# A nanobody against a bacterial diguanylate cyclase

The target is a diguanylate cyclase from a Xanthomonadaceae bacterium, possibly a single domain of the protein. Such enzymes make the signalling molecule cyclic di-GMP.

Target sequence: MAHECAQPLSLAFFDIDHFKSVNDTHGHDAGDRVLQTMGGILRDSVGGRDISARLGGEEFVVLFADRPPAEVEALVQRIRRQFEQEVAAFKVTVSAGVAHRQPGETLHLHLRRTDVALYEAKRAGRDRLAVSSGAATETTG

Starting nanobody: QVQLQESGGGLVQAGGSLRLSCAASGSSIIGLYAGWYRQAPGKQREFVAISRGGATGYAGSVKGRFTISRDNAKNTVYLQMNSLEPEDTAVYYCNVEKDGTDYWGQGTQVTVSA

Backbone model:
Amino acid sequence: MAHECAQPLSLAFFDIDHFKSVNDTHGHDAGDRVLQTMGGILRDSVGGRDISARLGGEEFVVLFADRPPAEVEALVQRIRRQFEQEVAAFKVTVSAGVAHRQPGETLHLHLRRTDVALYEAKRAGRDRLAVSSGAATETTG
Amino acid sequence: QVQLQESGGGLVQAGGSLRLSCAASGSSIIGLYAGWYRQAPGKQREFVAISRGGATGYAGSVKGRFTISRDNAKNTVYLQMNSLEPEDTAVYYCNVEKDGTDYWGQGTQVTVSA
């Protein structure tokens, strides 16, 4: 009856680059506007069974349900570009990490892979998307 | 408070392999981000690999050739480097992040000859 095969499920984490500098340079009202802008873009970008939330500080998460991985990656890049355009006055960017659920993967590992992908993006220079690969990167431990 | 000591570097011919080790002391690295960076002469230090809690990430230039791993009992991080090319020549640095602070080792030289 209900299709019990796993439907596509993806996680994206977003972290606003150098957010403290926005507050220090332009004041907390500007920082609040930057956060509200990101939250609004995410709310307007998700649909169907997607869920967006703020994790705290300058971090946000989106759960994308029933979307092909390529569509998720394209949407995440569009969200990043729209954010940059809407906050262009502050010259602030956002880094993102994406992980697509693997067969049999627990929620804990899925979240961890997404977190590591975001960290990869930040350590590679920020202002980018990093996508966790499924097979080769899963063998550490 | 974290001290890191890299080892395992050396001279190897193109196509060869090396395994780098990074022994950590002063604190357990369980649950922390730990990774590898490298710096070629005249270039800025660049990201190579990162691990935390069973998840890993790699720079595109090394994906599929390099593998990061850990031995929590030995408080040690490894980098297995296969299919080495001259462009991989660099000083390799171990990194651990704890409480928002980056800790770095002194580096180990890897030289890949044609």
């Amino acid at each position: 009856m209900a299709h019990e095969c796993a439907q596509p499920l993806s996680l994206a984490f977003f972290d606003i680059d150098h957010f403290k500098s926005v507050n220090d340079t332009h004041g907390h009202d500007a920082g609040d506007r930057v956060l509200q802008t990101m939250g609004g873009i995410l709310r307007d970008s998700v649909g169907g069974r997607d869920i967006s939330a703020r994790l705290g500080g300058e971090e946000f998460v989106v759960l994308f349900a029933d979307r092909p991985p390529a569509e998720v990656e394209a949407l995440v890049q569009r969200i990043r570009r729209q954010f940059e355009q809407e906050v262009a006055a502050f010259k602030v960017t956002v880094s993102a990490g994406v992980a697509h659920r693997q067969p049999g993967e627990t929620l804990h590992l899925h979240l961890r892979r997404t977190d590591v992908a975001l960290y990869e993006a930040k350590r590679a220079g920020r202002d980018r998307l990093a996508v966790s690969s499924g097979a080769a990167t899963e063998t550490t431990g | 408070q974290v001290q890191l000591q890299e080892s395992g570097g050396g001279l190897v011919q193109a196509g060869g392999s090396l395994r780098l080790s990074c022994a950590a002391s002063g604190s357990s690295i369980i649950g922390l981000y730990a990774g590898w960076y490298r710096q070629a002469p005249g270039k800025q230090r660049e990201f190579v690999a990162i691990s935390r809690g069973g998840a890993t990430g790699y720079a595109g230039s090394v994906k599929g050739r390099f593998t990061i791993s850990r031995d929590n009992a030995k408080n040690t991080v490894y980098l297995q480097m296969n299919s080495l090319e001259p462009e991989d020549t660099a000083v390799y640095y171990c990194n651990v992040e704890k409480d928002g602070t980056d800790y770095w080792g002194q580096g180990t030289q890897v030289t890949v000859s044609a």

The site is a mainly helical surface where target V116 and Y119 lie among charged R112, R113, D115, E120 and R123. The nanobody meets it with all three CDR loops and with framework residues Y37 and F47. Numbering is sequential along each chain, not by an antibody scheme.

All structures and binding changes here are computed, not measured. Each design adds substitutions to the template, the best nanobody so far.

## Y33F + G53Y + T56P

Y33F + G53Y + T56P is predicted to diminish binding. In the template, CDR1 residue Y33 hydrogen-bonds to target D115 and rests against V116 and Y119, while CDR2 residues G53 and T56 only graze the target. Phenylalanine lacks the bonding hydroxyl, tyrosine adds bulk and proline restricts the backbone. The variant has no reliable pose, and these effects cannot be separated.

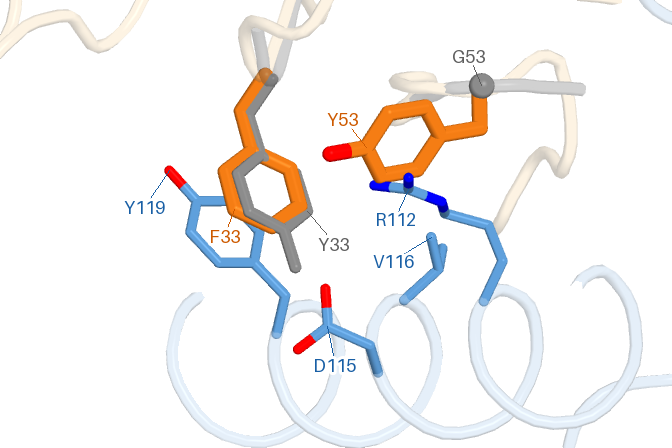
Y33F and G53Y overlaid on the template pose near R112, D115, V116 and Y119, with old side chains gray, new ones orange and target residues blue. These views use one predicted model apiece and draw its polar contacts as dashes; only those that persist from model to model count as bonds in the text.

## A55F

With A55F, predicted binding is weaker. The methyl of A55, in CDR2, nestles against target R112, R113 and V116. The variant cannot be placed with confidence, which suggests too little room for a ring.

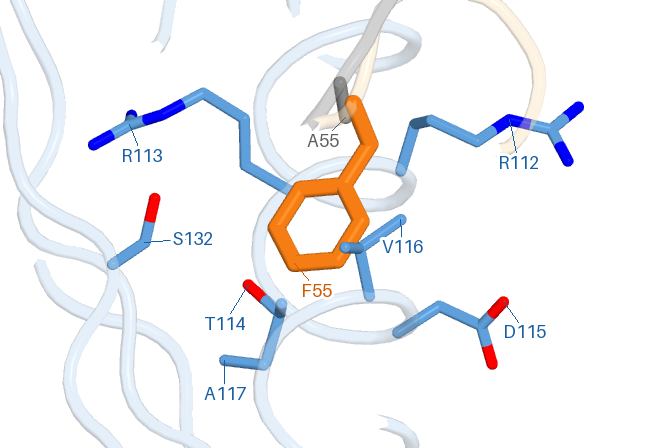
A55F overlaid on the template pose near target R112, R113 and V116.

## G31N + D102H

G31N + D102H is predicted to boost binding and becomes the template. Position 31, in CDR1, makes no lasting contact before or after. In CDR3, D102 forms a salt bridge with target R123, whereas histidine only brushes Y119 and R123. Nanobody E97 also loses its bridge to R123, so the contacts do not explain the gain.

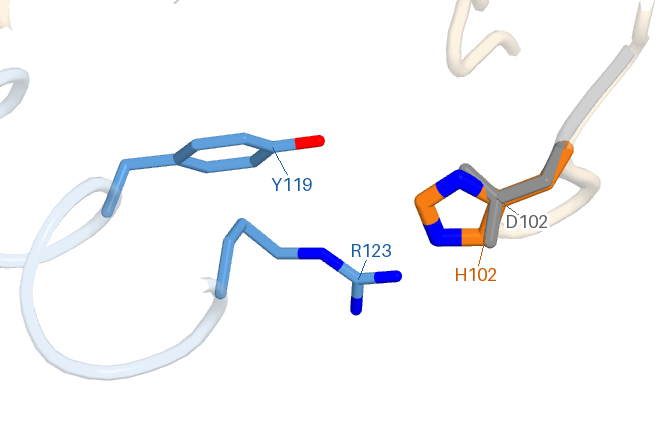
D102H beside target Y119 and R123.

## G57A

G57A sends computed binding sharply down. G57, in CDR2, lightly touches target V116 and E120, and the alanine variant has no dependable pose. In this template, the added methyl may disturb how the loop sits.

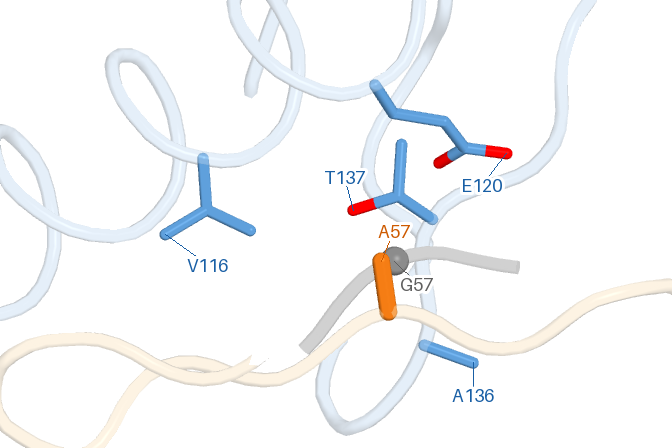
G57A near target V116 and E120.

## G57A + Y58R

For G57A + Y58R, predicted binding is weaker. The backbone of CDR2 residue Y58 hydrogen-bonds to target E120 in the template, but the variant's placement is uncertain. Since G57A is unfavorable alone, this says little about arginine.

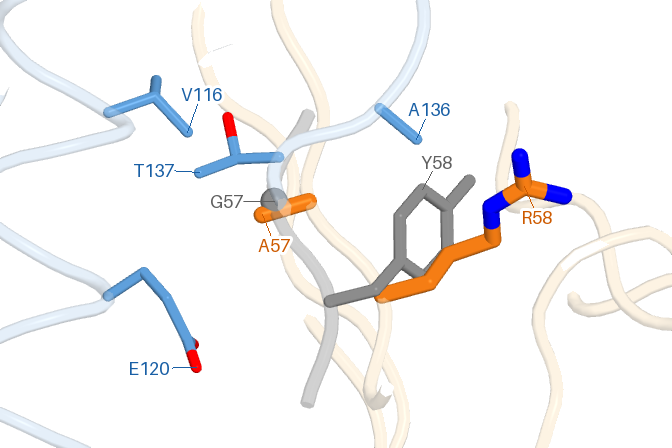
G57A and Y58R near target V116 and E120.

## Y33V

Y33V is predicted to diminish binding greatly, and no convincing pose emerges. The template's tyrosine hydrogen-bonds to the side chain and backbone of target D115 while lying against V116 and Y119. Valine is short and has no hydroxyl, so it probably cannot fill either role.

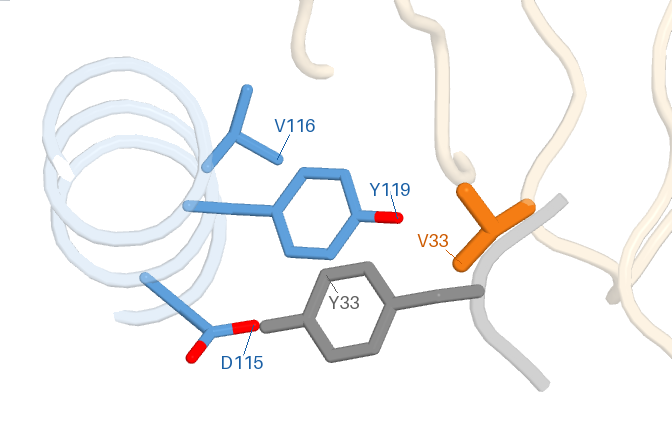
Y33V near target D115, V116 and Y119.

## G57K

With G57K, predicted binding is much weaker. Lysine might in principle pair with target E120, which the glycine skims, but the model finds no settled arrangement. A long side chain may be hard to accommodate here.

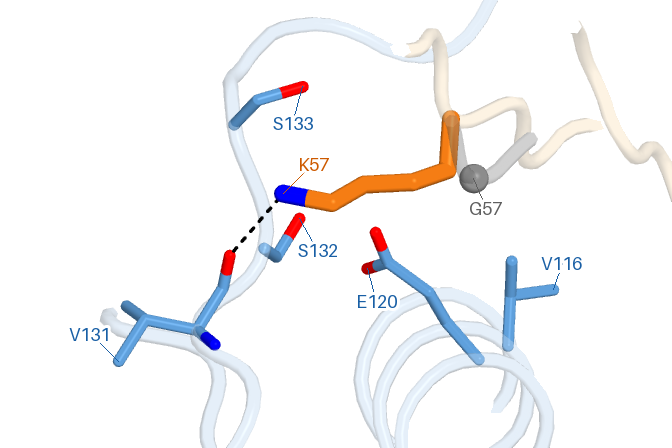
G57K near target V116 and E120.

## T56S + G57S

Computed binding goes down steeply with T56S + G57S. Both CDR2 positions make only glancing contact with target V116, and G57 also with E120. The variant's pose is unresolved, and those faint contacts do not explain so large a loss.

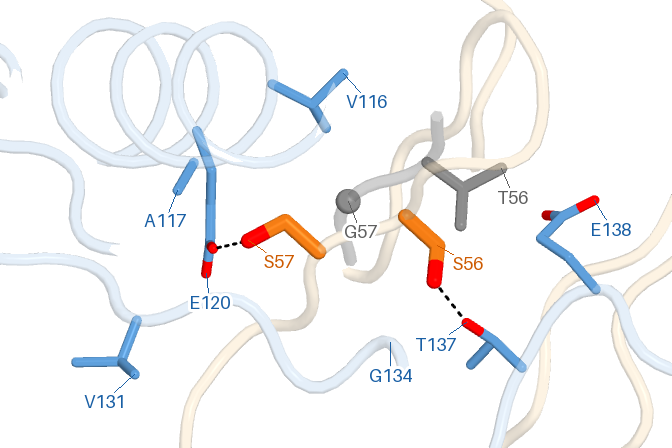
T56S and G57S near target V116 and E120.

## A55M + G57T

A55M + G57T makes predicted binding far weaker, with no trustworthy pose. Both substitutions enlarge small CDR2 residues facing target V116. Crowding is plausible, as with A55F, but either could be responsible.

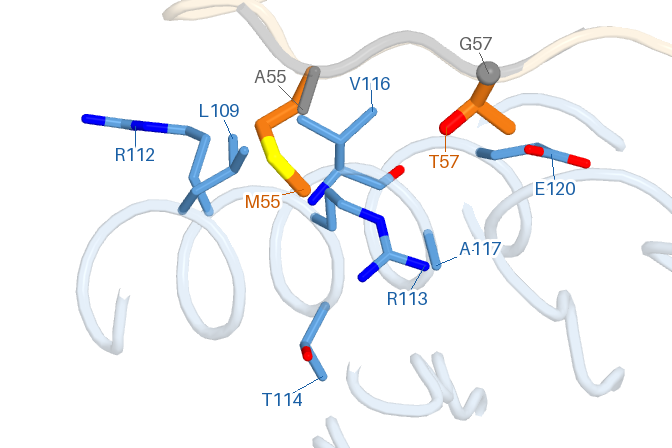
A55M and G57T overlaid on the template pose near target R112, R113, V116 and E120.

## Y33H + R52K + G57P

Y33H + R52K + G57P is predicted to diminish binding severely. R52, in CDR2, forms a salt bridge with target D115 and lies against R112 despite their like charges. Lysine and histidine would alter the pairing of R52 and Y33 with D115, while proline constrains the loop. No pose is firm enough to show which matters most.

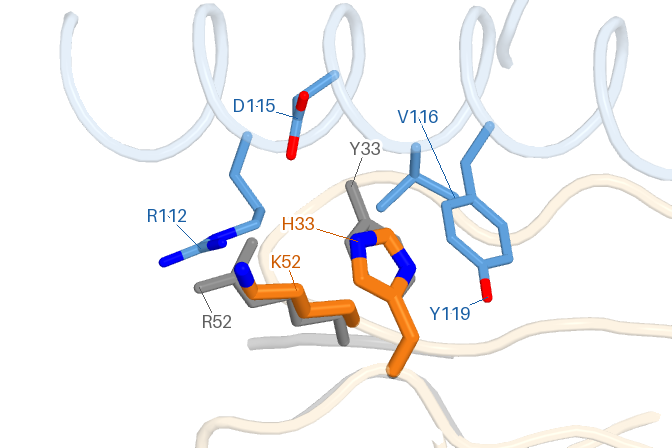
R52K and Y33H overlaid on the template pose near target R112, D115, V116 and Y119.

## G53L + G57A + E97K

With G53L + G57A + E97K, computed binding falls a long way. E97, in CDR3, lies against target Y119 and hydrogen-bonds to it. Lysine cannot accept that bond and brings positive charge near R123. Two CDR2 glycines also gain side chains, so the lack of a credible pose has several possible causes.

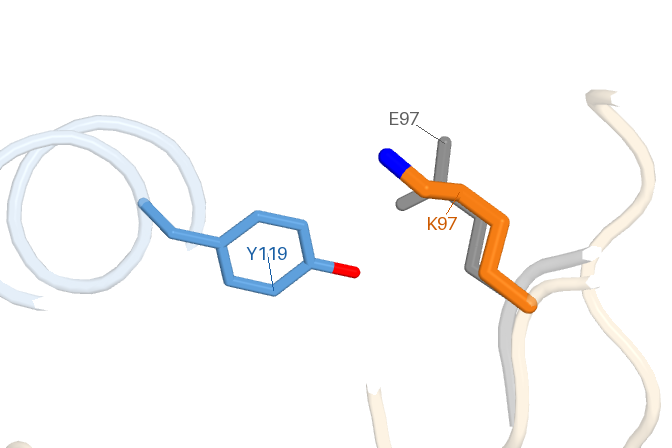
E97K overlaid on the template pose beside target Y119.

## I50V + G57A + H102D

For I50V + G57A + H102D, predicted binding is stronger, and this design becomes the template. In CDR2, the smaller V50 keeps isoleucine's contact with target Y119, and A57 now packs against E120. D102 and E97 regain their salt bridges to R123, although Y33 loses contact with V116 and F47 with A124.

Alanine at 57 is unfavorable alone, so its effect evidently depends on context. Trimming residue 50 may let the loop settle differently, or the restored charge pairing may compensate.

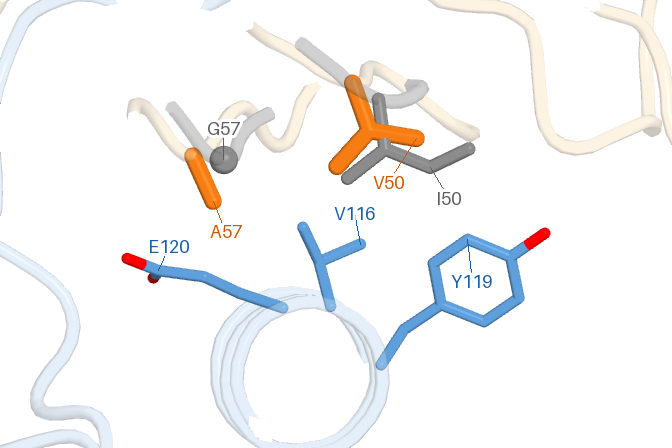
I50V and G57A near target V116, Y119 and E120.

## R52K + E97S

R52K + E97S leaves predicted binding much weaker and the pose undetermined. Lysine keeps the charge of R52 but lacks its flat, multidentate group for engaging target D115. Serine is too short to copy the E97 contact with Y119 easily and cannot form its salt bridge with R123. Either change could account for the loss.

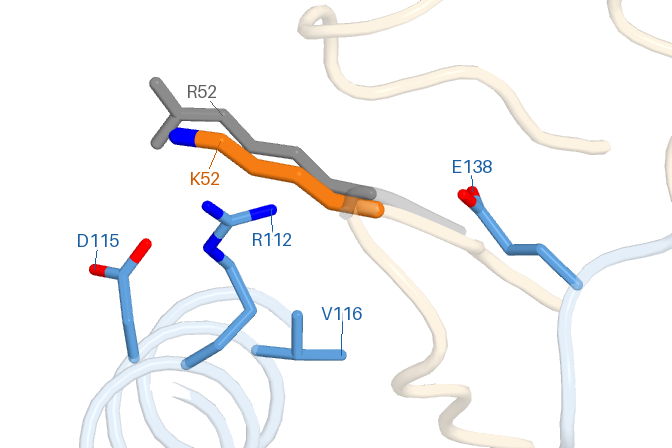
R52K near target R112, D115, V116 and E138.

## G53A

G53A drives computed binding sharply down, and the variant cannot be positioned reliably. G53 just reaches target L109, R112 and E138. Sensitivity to a mere methyl suggests that CDR2 needs glycine's small size or backbone freedom here, consistent with the tyrosine and leucine designs.

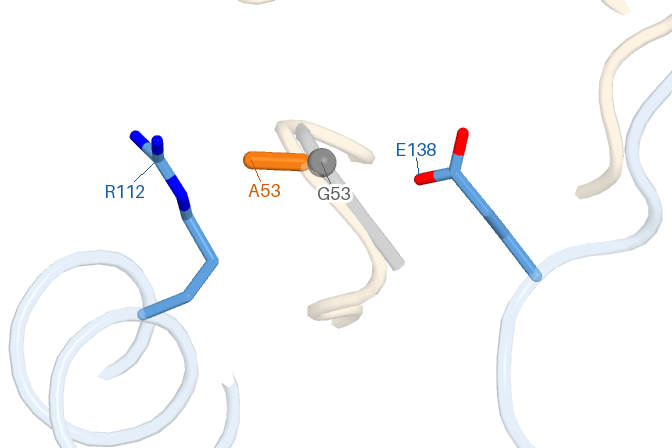
G53A overlaid on the template pose near target R112 and E138.

## Y33P + R52T + Y58T

Y33P + R52T + Y58T is predicted to diminish binding markedly. It removes the tyrosine and arginine that hold target D115, whereas Y58 only grazes E120. No clear pose results, and the loss of the D115 partners is the likeliest cause.

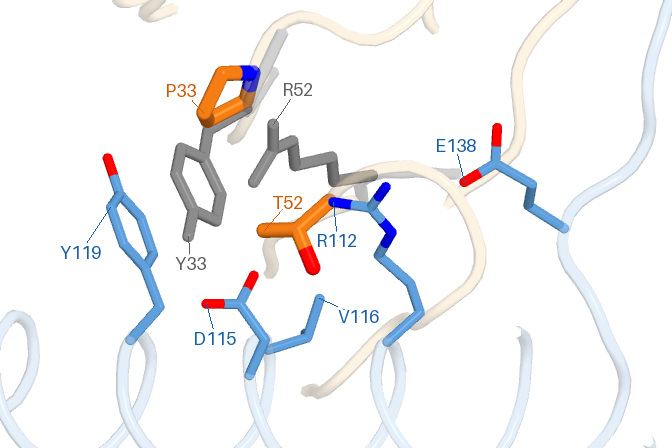
R52T and Y33P overlaid on the template pose near target R112, D115 and Y119.

## Y58R

With Y58R, computed binding goes up, and the substitution is carried forward. Arginine, like tyrosine, only brushes target E120, while backbone hydrogen bonds from nanobody G54 and R70 to target E138 and T139 disappear. A positive charge may suit the acidic neighborhood, but the contacts do not explain the gain.

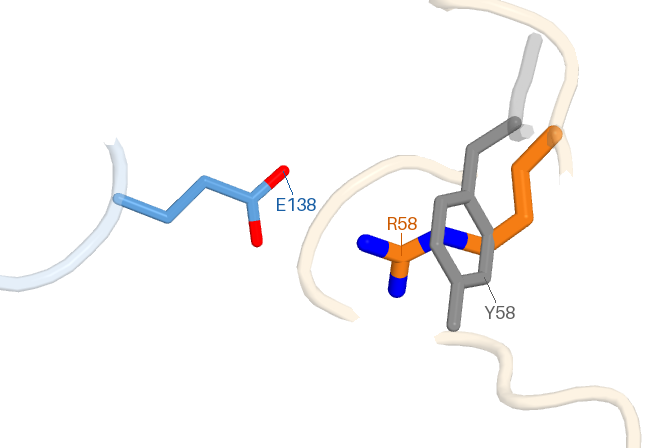
Y58R with target E138.

## I30S + V50I + A57G

For I30S + V50I + A57G, predicted binding is far weaker. Position 30, in CDR1, stays clear of the target, and I50 contacts Y119 as valine does. G57 gives up alanine's packing against E120 for a light touch on V116 and E120. This fits a benefit from V50 and A57 together, although I30S could act indirectly.

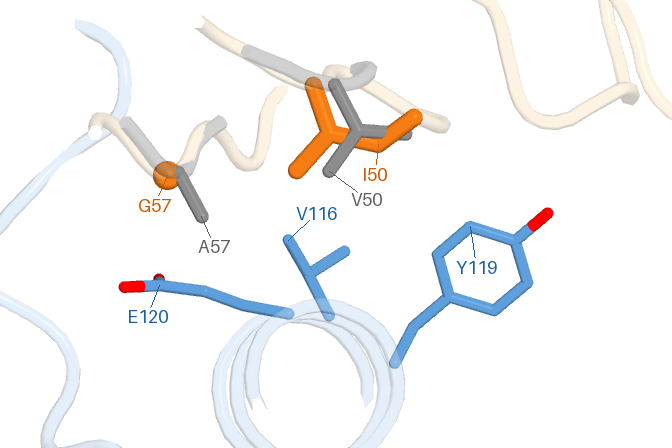
V50I and A57G near target V116, Y119 and E120.

## What the target wants from a binder

The best design carries G31N + I50V + G57A + Y58R, with position 102 back to aspartate. Its predicted binding is much stronger than that of the starting nanobody, and its modelled interface is moderately confident.

Final nanobody: QVQLQESGGGLVQAGGSLRLSCAASGSSIINLYAGWYRQAPGKQREFVAVSRGGATARAGSVKGRFTISRDNAKNTVYLQMNSLEPEDTAVYYCNVEKDGTDYWGQGTQVTVSA

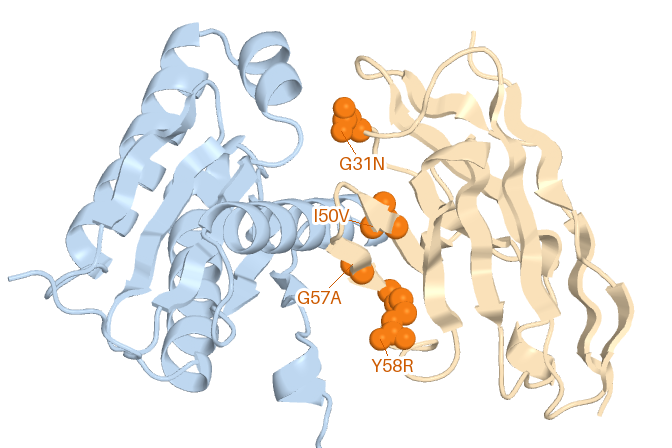
The final complex, with the target pale blue, the nanobody pale orange and side chains that differ from the start as orange spheres.

The predictions favor a tyrosine at nanobody position 33 to hydrogen-bond with target D115 and lie against Y119, alongside an arginine at 52 to pair with D115. E97 engages Y119 and joins D102 and Y37 around target R123, while F47 covers E120, R123 and A124. Acidic side chains suit R123, although the histidine design shows that predicted binding can improve without those salt bridges.

Where CDR2 meets the helix, the predictions favor small residues: G53, whose backbone hydrogen-bonds to R112 in the final model, and A55 against R112, R113 and V116. V50 on Y119 and A57 on E120 are favored in combination, with arginine at 58 in that setting. N31 is retained without evidence of its own contribution.

The changes to avoid, by these predictions, are a side chain at 53, bulk at 55 or 57, and loss of the partners of D115 and Y119.